Tuning a nanobody against a ryanodine receptor Ryr domain

The binder covers a mostly helical surface of its target, a Ryr domain-containing protein, where exposed aromatic side chains sit among charged and polar ones, bordered by loops. All structures and binding effects here are inferred by computation, not observed.

Target sequence: MNQNIELIAKVCHSVNKAYCESINDFSQVDWEDAPEWQVDSAINGVKYHLENDVTPEQSHESWLKQKLEEGWVYGKEKDAELKTHPCIMRYDELPKRQQAKDKLFKSVVDSFKGQQHV

Starting nanobody: QVQLQESGGGLVQAGGSLRLSCAASGTNFKYNVMGWYRQAPGKERELVAGIGGLGSTDYADSVKSRFTISRDNAKNTVYLQMNSLKPEDTAVYYCAAALPWMPDYDYWGQGTQVTVSS

Structure prediction before any mutation:
């Protein structure tokens, strides 16, 4: 089955926008108004998940392991000079809004991977 | 382990040019969003230029038309061509990488000093 990568990216974007609005974040624009970098990021993220089967938890834990080895610690703000980051914690300790954001993108892509004959 | 190594910094006269390079390893480079940031003493780190996995670019207003970001996915390298340099461009320049599907999860290089004399 041929997949329309841009269509999947638009769905990912639209789902994220709806999620953000459900938690009173109205900062996301419609796909048609999205800046080029955001369109690029969405399309490239879809390509990644179609070609790889890495979960958000796996990505987080791999990133966390390296950050801890480099001496990063929890801090409310990202600060590369002080080596602080708000996601320096185990994945299951992340705020649920962060976990949801991380999961939504891959979940949408995976639903298109599951498309099959009928 | 993700590693980002900057090079190409140095001392240059105002009006001159420098080309920064950032070699990446330990990552699926073609999927990463890559960026150059800079930090002058006593100032916050600021985005200078970004480039998406599909080649979209974004620039800070202060460097538009003078700086050009590019990437070579075969060499896992991102570049910053800096022309018409000004004393206010003096800073430590940092390479950064982020996952397009999880952009809060970033990686940083150690930085390279750029000093522009008048």
């Amino acid at each position: 089955m041929n997949q329309n990568i841009e269509l999947i990216a638009k769905v990912c974007h639209s789902v994220n926008k709806a999620y953000c609005e459900s938690i009173n974040d109205f900062s996301q624009v419609d796909w048609e108004d999205a800046p080029e970098w955001q369109v690029d990021s969405a399309i490239n993220g879809v390509k990644y998940h179609l070609e790889n089967d890495v979960t958000p938890e796996q990505s987080h834990e791999s990133w966390l392991k390296q950050k801890l080895e480099e001496g990063w610690v929890y801090g409310k703000e990202k600060d590369a000079e002080l080596k602080t980051h708000p996601c320096i914690m185990r994945y299951d300790e992340l705020p649920k809004r962060q976990q949801a954001k991380d999961k939504l993108f891959k979940s949408v892509v995976d639903s298109f991977k599951g498309q099959q004959h009928v | 382990q993700v590693q980002l190594q900057e090079s190409g910094g140095g001392l240059v006269q105002a009006g001159g040019s420098l080309r920064l390079s950032c070699a990446a390893s330990g990552t699926n480079f073609k999927y990463n969003v890559m960026g150059w940031y800079r930090q002058a003493p006593g100032k916050e780190r600021e985005l200078v230029a970004g480039i998406g996995g599909l080649g979209s670019t974004d620039y800070a207003d202060s460097v538009k038309s003078r700086f050009t970001i590019s990437r070579d996915n075969a060499k896992n390298t991102v570049y910053l061509q800096m022309n018409s340099l000004k004393p206010e461009d003096t800073a430590v320049y940092y390479c950064a990488a982020a996952l397009p599907w999880m952009p809060d999860y970033d990686y940083w290089g150690q930085g390279t000093q750029v000093t522009v004399s008048s």

Numbering runs sequentially along each chain, with no antibody scheme. Swaps are always in the binder, and each variant is built on and compared with the current lead, initially the starting nanobody.

The predicted grip of the L54Y, S56T, Y107R variant loosens sharply. In CDR2, Y54 gains a hydrogen bond to target K47 but leaves I43, while T56 keeps serine's bonds to target D40. In CDR3, R107 still meets target W63, but losing an aromatic ring there may be costly.

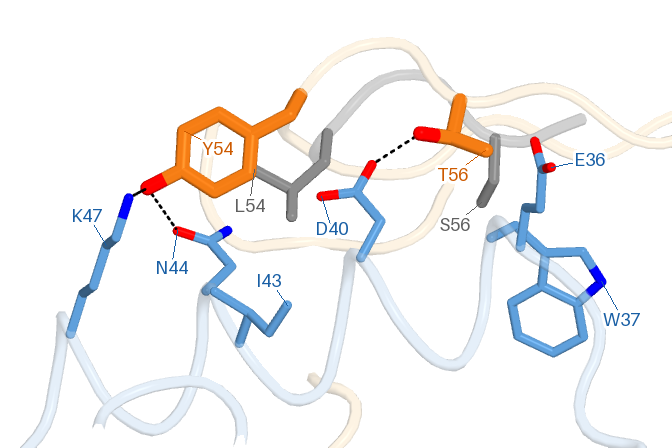
L54Y and S56T near target D40, I43 and K47, with old side chains gray, new ones orange and target residues blue. Dashes in these pictures mark polar contacts in a single prediction; the description keeps to bonds found in a majority of the models.

Basically, M102S with Y105V pushes predicted binding downward. Both shrink CDR3 side chains. Serine gives up methionine's contacts with target P56, S59 and D102, and valine loses tyrosine's hydrogen bonds and its packing against target H60, W63 and C87. Both are probably too short to reach.

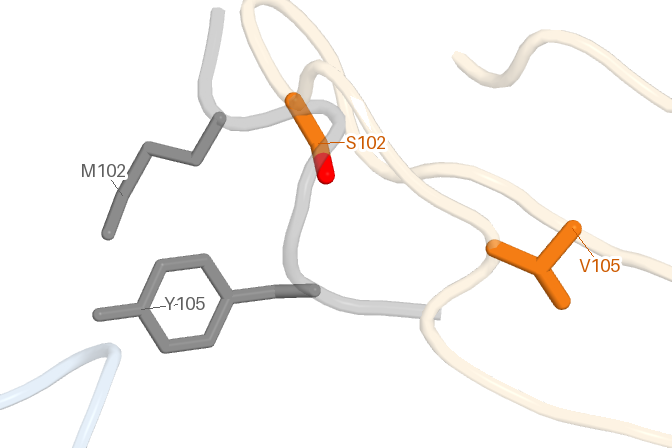
Y105V and M102S, with the old binder laid onto the new pose and no target residue close enough to draw.

Applied to the current lead, K30H, G53L and S56R are predicted to disfavor binding. H30 in CDR1 finds no lasting partner. R56 forms a salt bridge with target E36, but positions 53 and 56 both lose their hydrogen bonds to target D40, apparently a poor trade.

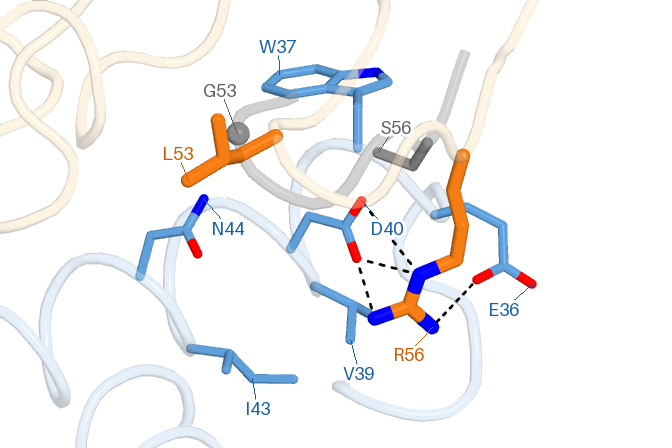
S56R and G53L near target E36, D40 and N44.

Y31R with Y107N leaves the modelled hold much looser. R31 pairs with target E51 but loses tyrosine's contact with K47, whose positive charge may also repel it. N107 hydrogen-bonds to target Q66 but abandons W63. The new polar links seem not to replace the rings.

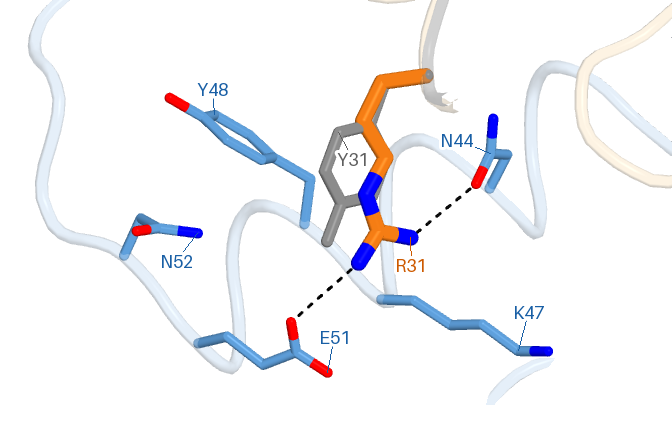
Y31R near target K47, Y48 and E51.

The grip of the W101F, D104Q variant is predicted to tighten. F101 keeps target F105, trades Y48 and H49 for N16, and bonds to S41 through its backbone. Q104 gives up salt bridges to target K78 and K101 but touches C87 and hydrogen-bonds to D102, an acid that may prefer a neutral amide as its neighbour. This becomes the current lead, though neither swap can be credited alone.

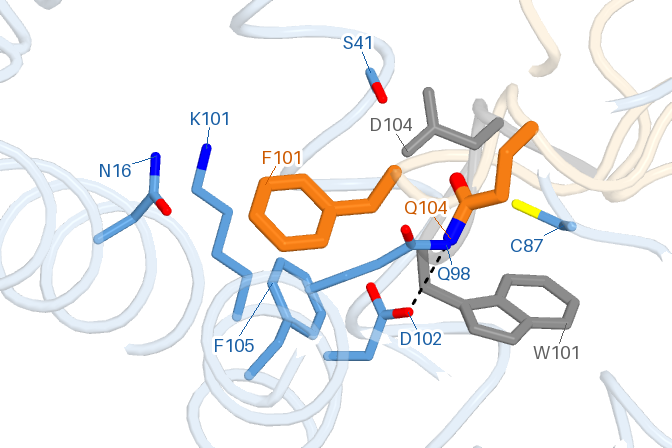
W101F and D104Q near target N16, C87, D102 and F105.

G53N, S56F and Y107S together push predicted binding far downward. N53 adds a hydrogen bond to target N44. F56 lies against target E36 and W37 but lets go of D40, and little S107 no longer reaches target W63. Either loss could matter.

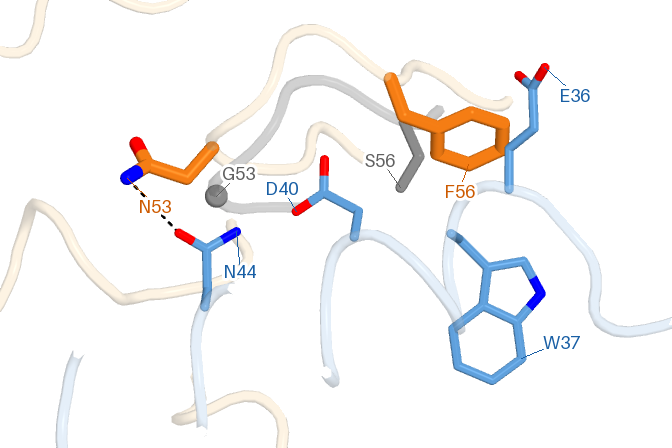
S56F and G53N near target W37, D40 and N44.

F101W with M102P is computed to disfavor binding. W101 keeps target F105 but loses N16 and the backbone bond to S41. P102 still touches target D102, though proline's constrained backbone may make the loop harder to seat.

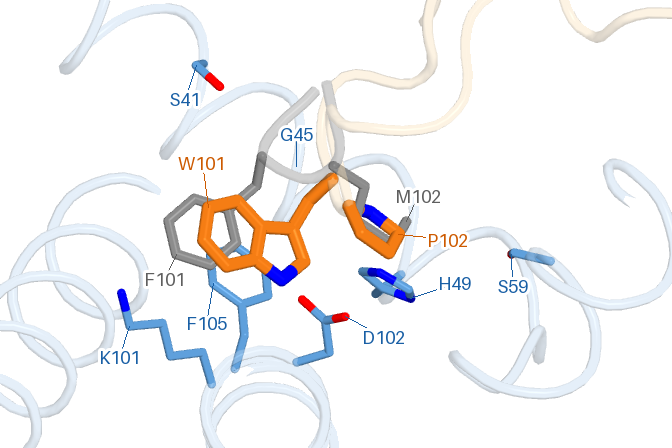
F101W and M102P near target S41, D102 and F105.

S56G with Q104Y leaves the predicted hold far looser. Glycine retains only a backbone bond to target D40. Y104 spreads across target K78, H85, P86 and C87 but drops the hydrogen bond to D102, so touching more residues is no guarantee of a gain.

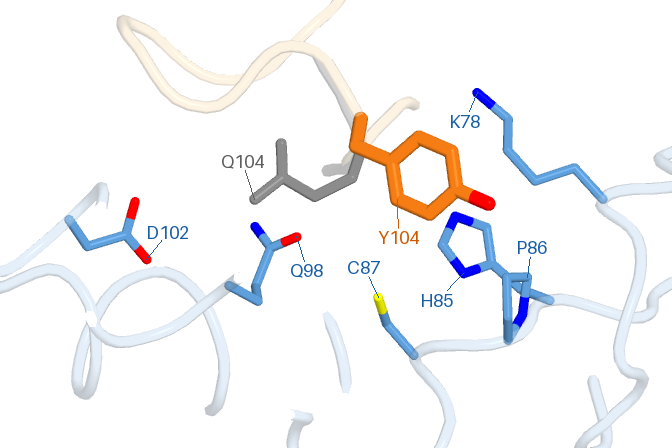
Q104Y near target K78, H85, C87 and D102.

The modelled grip of the S56Y, Y107W variant tightens. Y56 sacrifices serine's side-chain bond to target D40 but keeps the backbone bond, and its ring covers E36, W37 and D40. W107 stays against target W63 and hydrogen-bonds to Q66. Large aromatics with a polar group plausibly suit these mixed patches, and both swaps carry forward.

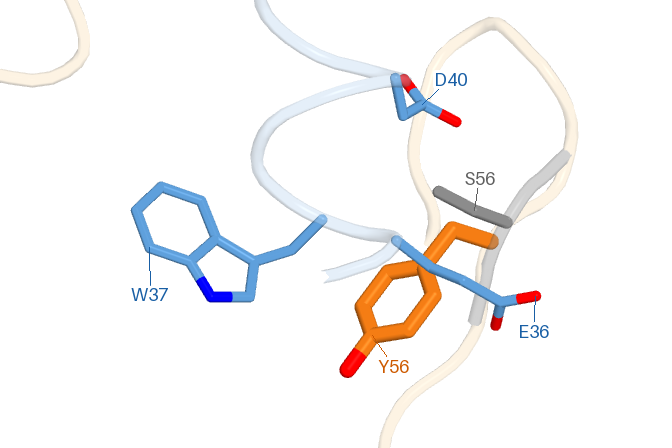
S56Y near target E36, W37 and D40.

Basically, Y31Q, G52K and F101Y push expected binding downward. Q31 keeps the hydrogen bond to target E51 but loses the ring's contact with N44 and Y48. Y101 loses the backbone bond to target S41. In CDR2, K52 reaches target W37 and D40, seemingly without making up the difference.

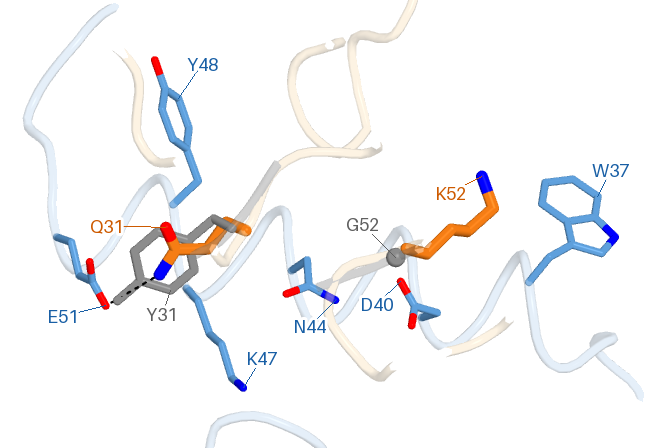
Y31Q and G52K near target W37, D40, Y48 and E51.

On the current lead, Y31L with Y105F is predicted to disfavor binding strongly. The binder cannot be placed reliably, so the new contacts are unknown. Both swaps remove a hydroxyl from a tyrosine that was hydrogen-bonding, to target E51 and H60 respectively, which suggests that hydrophobic bulk alone falls short at one or both sites.

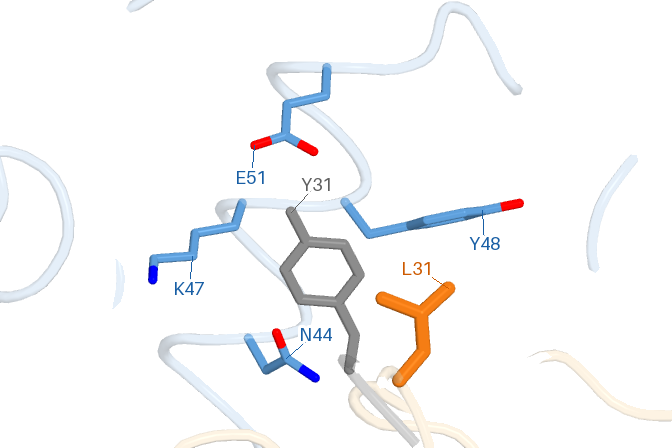
Y31L near target K47, Y48 and E51.

N28P with L99P leaves the computed hold much looser. P28 in CDR1 gains target Y48, while P99 in CDR3 loses leucine's faint contact with target S59. These small changes hardly explain the drop; the prolines may distort their loops.

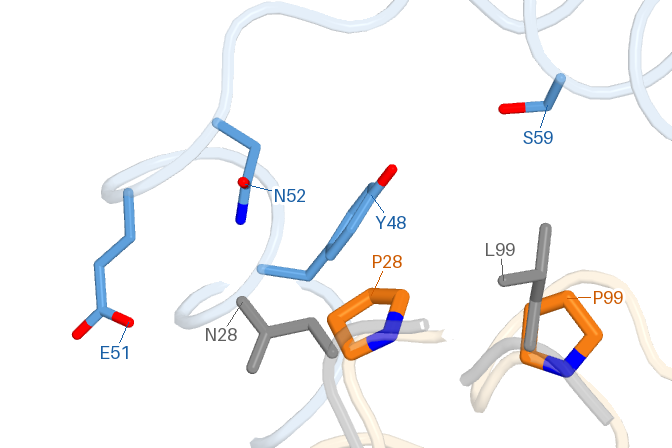
N28P and L99P near target Y48, N52 and S59.

The grip of the Y56S, F101W, Q104G variant is expected to loosen. W101 sits broadly against target G45, Y48, H49 and F105, without the S41 bond. S56 regains its side-chain bond to target D40 but leaves W37, and G104 loses target C87 and D102. Those losses may outweigh anything tryptophan adds.

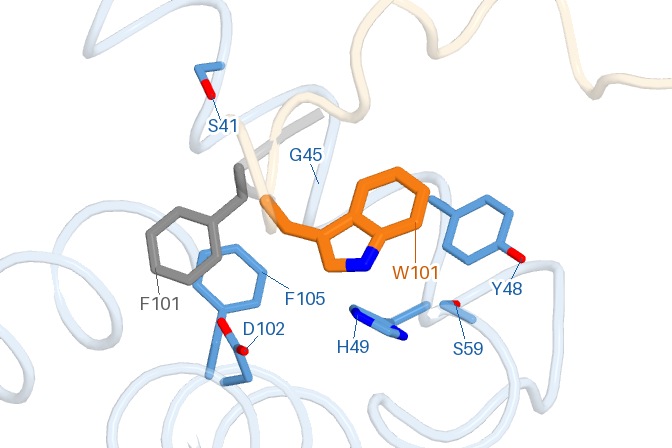
F101W near target G45, Y48, H49 and F105.

Y56G with P100W pushes predicted binding steeply downward. Glycine strips the ring from target E36 and W37. W100 leaves proline's spot by target N44, G45 and Y48 for W37, Q38, S41 and A42, perhaps because it is too bulky to stay.

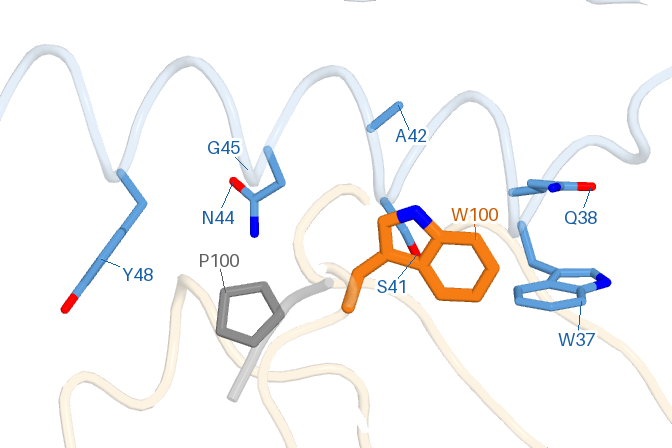
P100W near target W37, S41, N44 and G45.

Applied to the current lead, L99M, F101W and P103D are predicted to favor binding. Flexible M99 reaches target Y48 and S59, where leucine only grazed S59. This time W101 keeps the backbone bond to target S41 while touching N16, A42 and F105, so its fit seems to depend on its neighbours. D103, like proline, only brushes target K78. All three are kept.

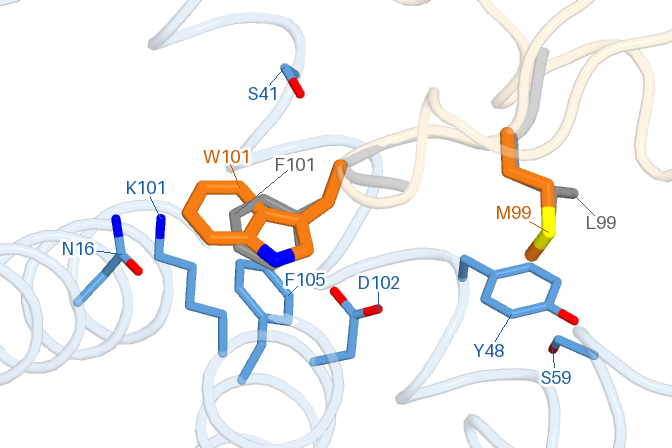
F101W and L99M near target S41, Y48, S59 and F105.

M102Y, Q104M and W107L leave the modelled hold far looser, with no trustworthy placement of the binder. The swaps enlarge a side chain beside target D102, remove the amide bonded to that acid and take the ring off target W63, but their effects cannot be separated.

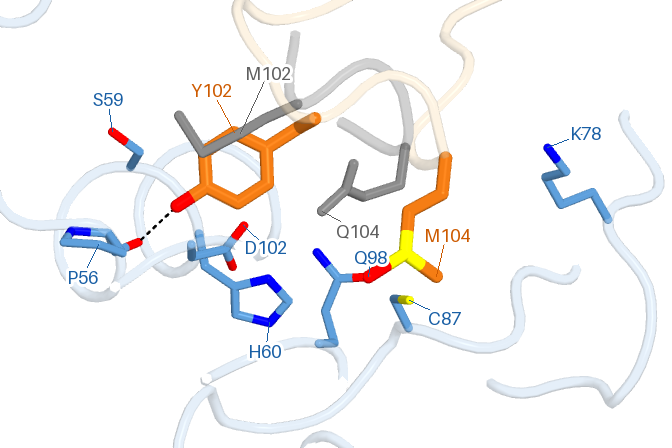
Q104M and M102Y near target H60, C87 and D102.

The best design overall is therefore the L99M, F101W, P103D variant. It differs from the start by S56Y, L99M, P103D, D104Q and Y107W, with tryptophan restored at 101. Its predicted binding is far better than the start's, and its interface is modelled with confidence.

Final nanobody: QVQLQESGGGLVQAGGSLRLSCAASGTNFKYNVMGWYRQAPGKERELVAGIGGLGYTDYADSVKSRFTISRDNAKNTVYLQMNSLKPEDTAVYYCAAAMPWMDQYDWWGQGTQVTVSS

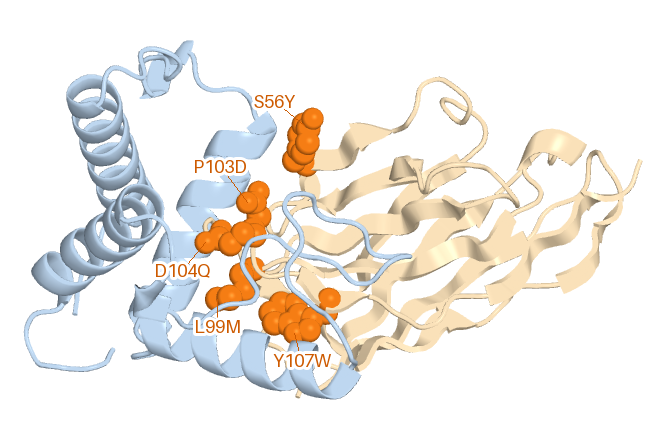
The final complex, with the target pale blue, the binder pale orange and side chains that differ from the start as orange spheres.

So what does this target want? With the caveat that every swap was tested in company, the predictions favor aromatics that can also hydrogen-bond: binder Y31 against target K47, Y48 and E51, binder Y105 against target H60 and W63, and tryptophan at 107 against target W63 and Q66. Binder 101 suits phenylalanine or tryptophan beside target F105, ideally with its backbone bonded to target S41.

In CDR2, they favor backbone bonds to target D40, with glycine at 53 and tyrosine at 56 covering target W37. In CDR3, they favor methionine at 99 and 102, proline at 100 and a neutral amide at 104 facing target D102. The unchanged binder residues Q39, D106 and W108 meet the target's loop region at E81, K78 and W72 respectively.

The predictions argue against non-aromatic residues at binder 31, 105 or 107, glycine at 56, new prolines in CDR3 at 99 or 102, and giving up ring packing or the bonds to target D40 for a new salt bridge.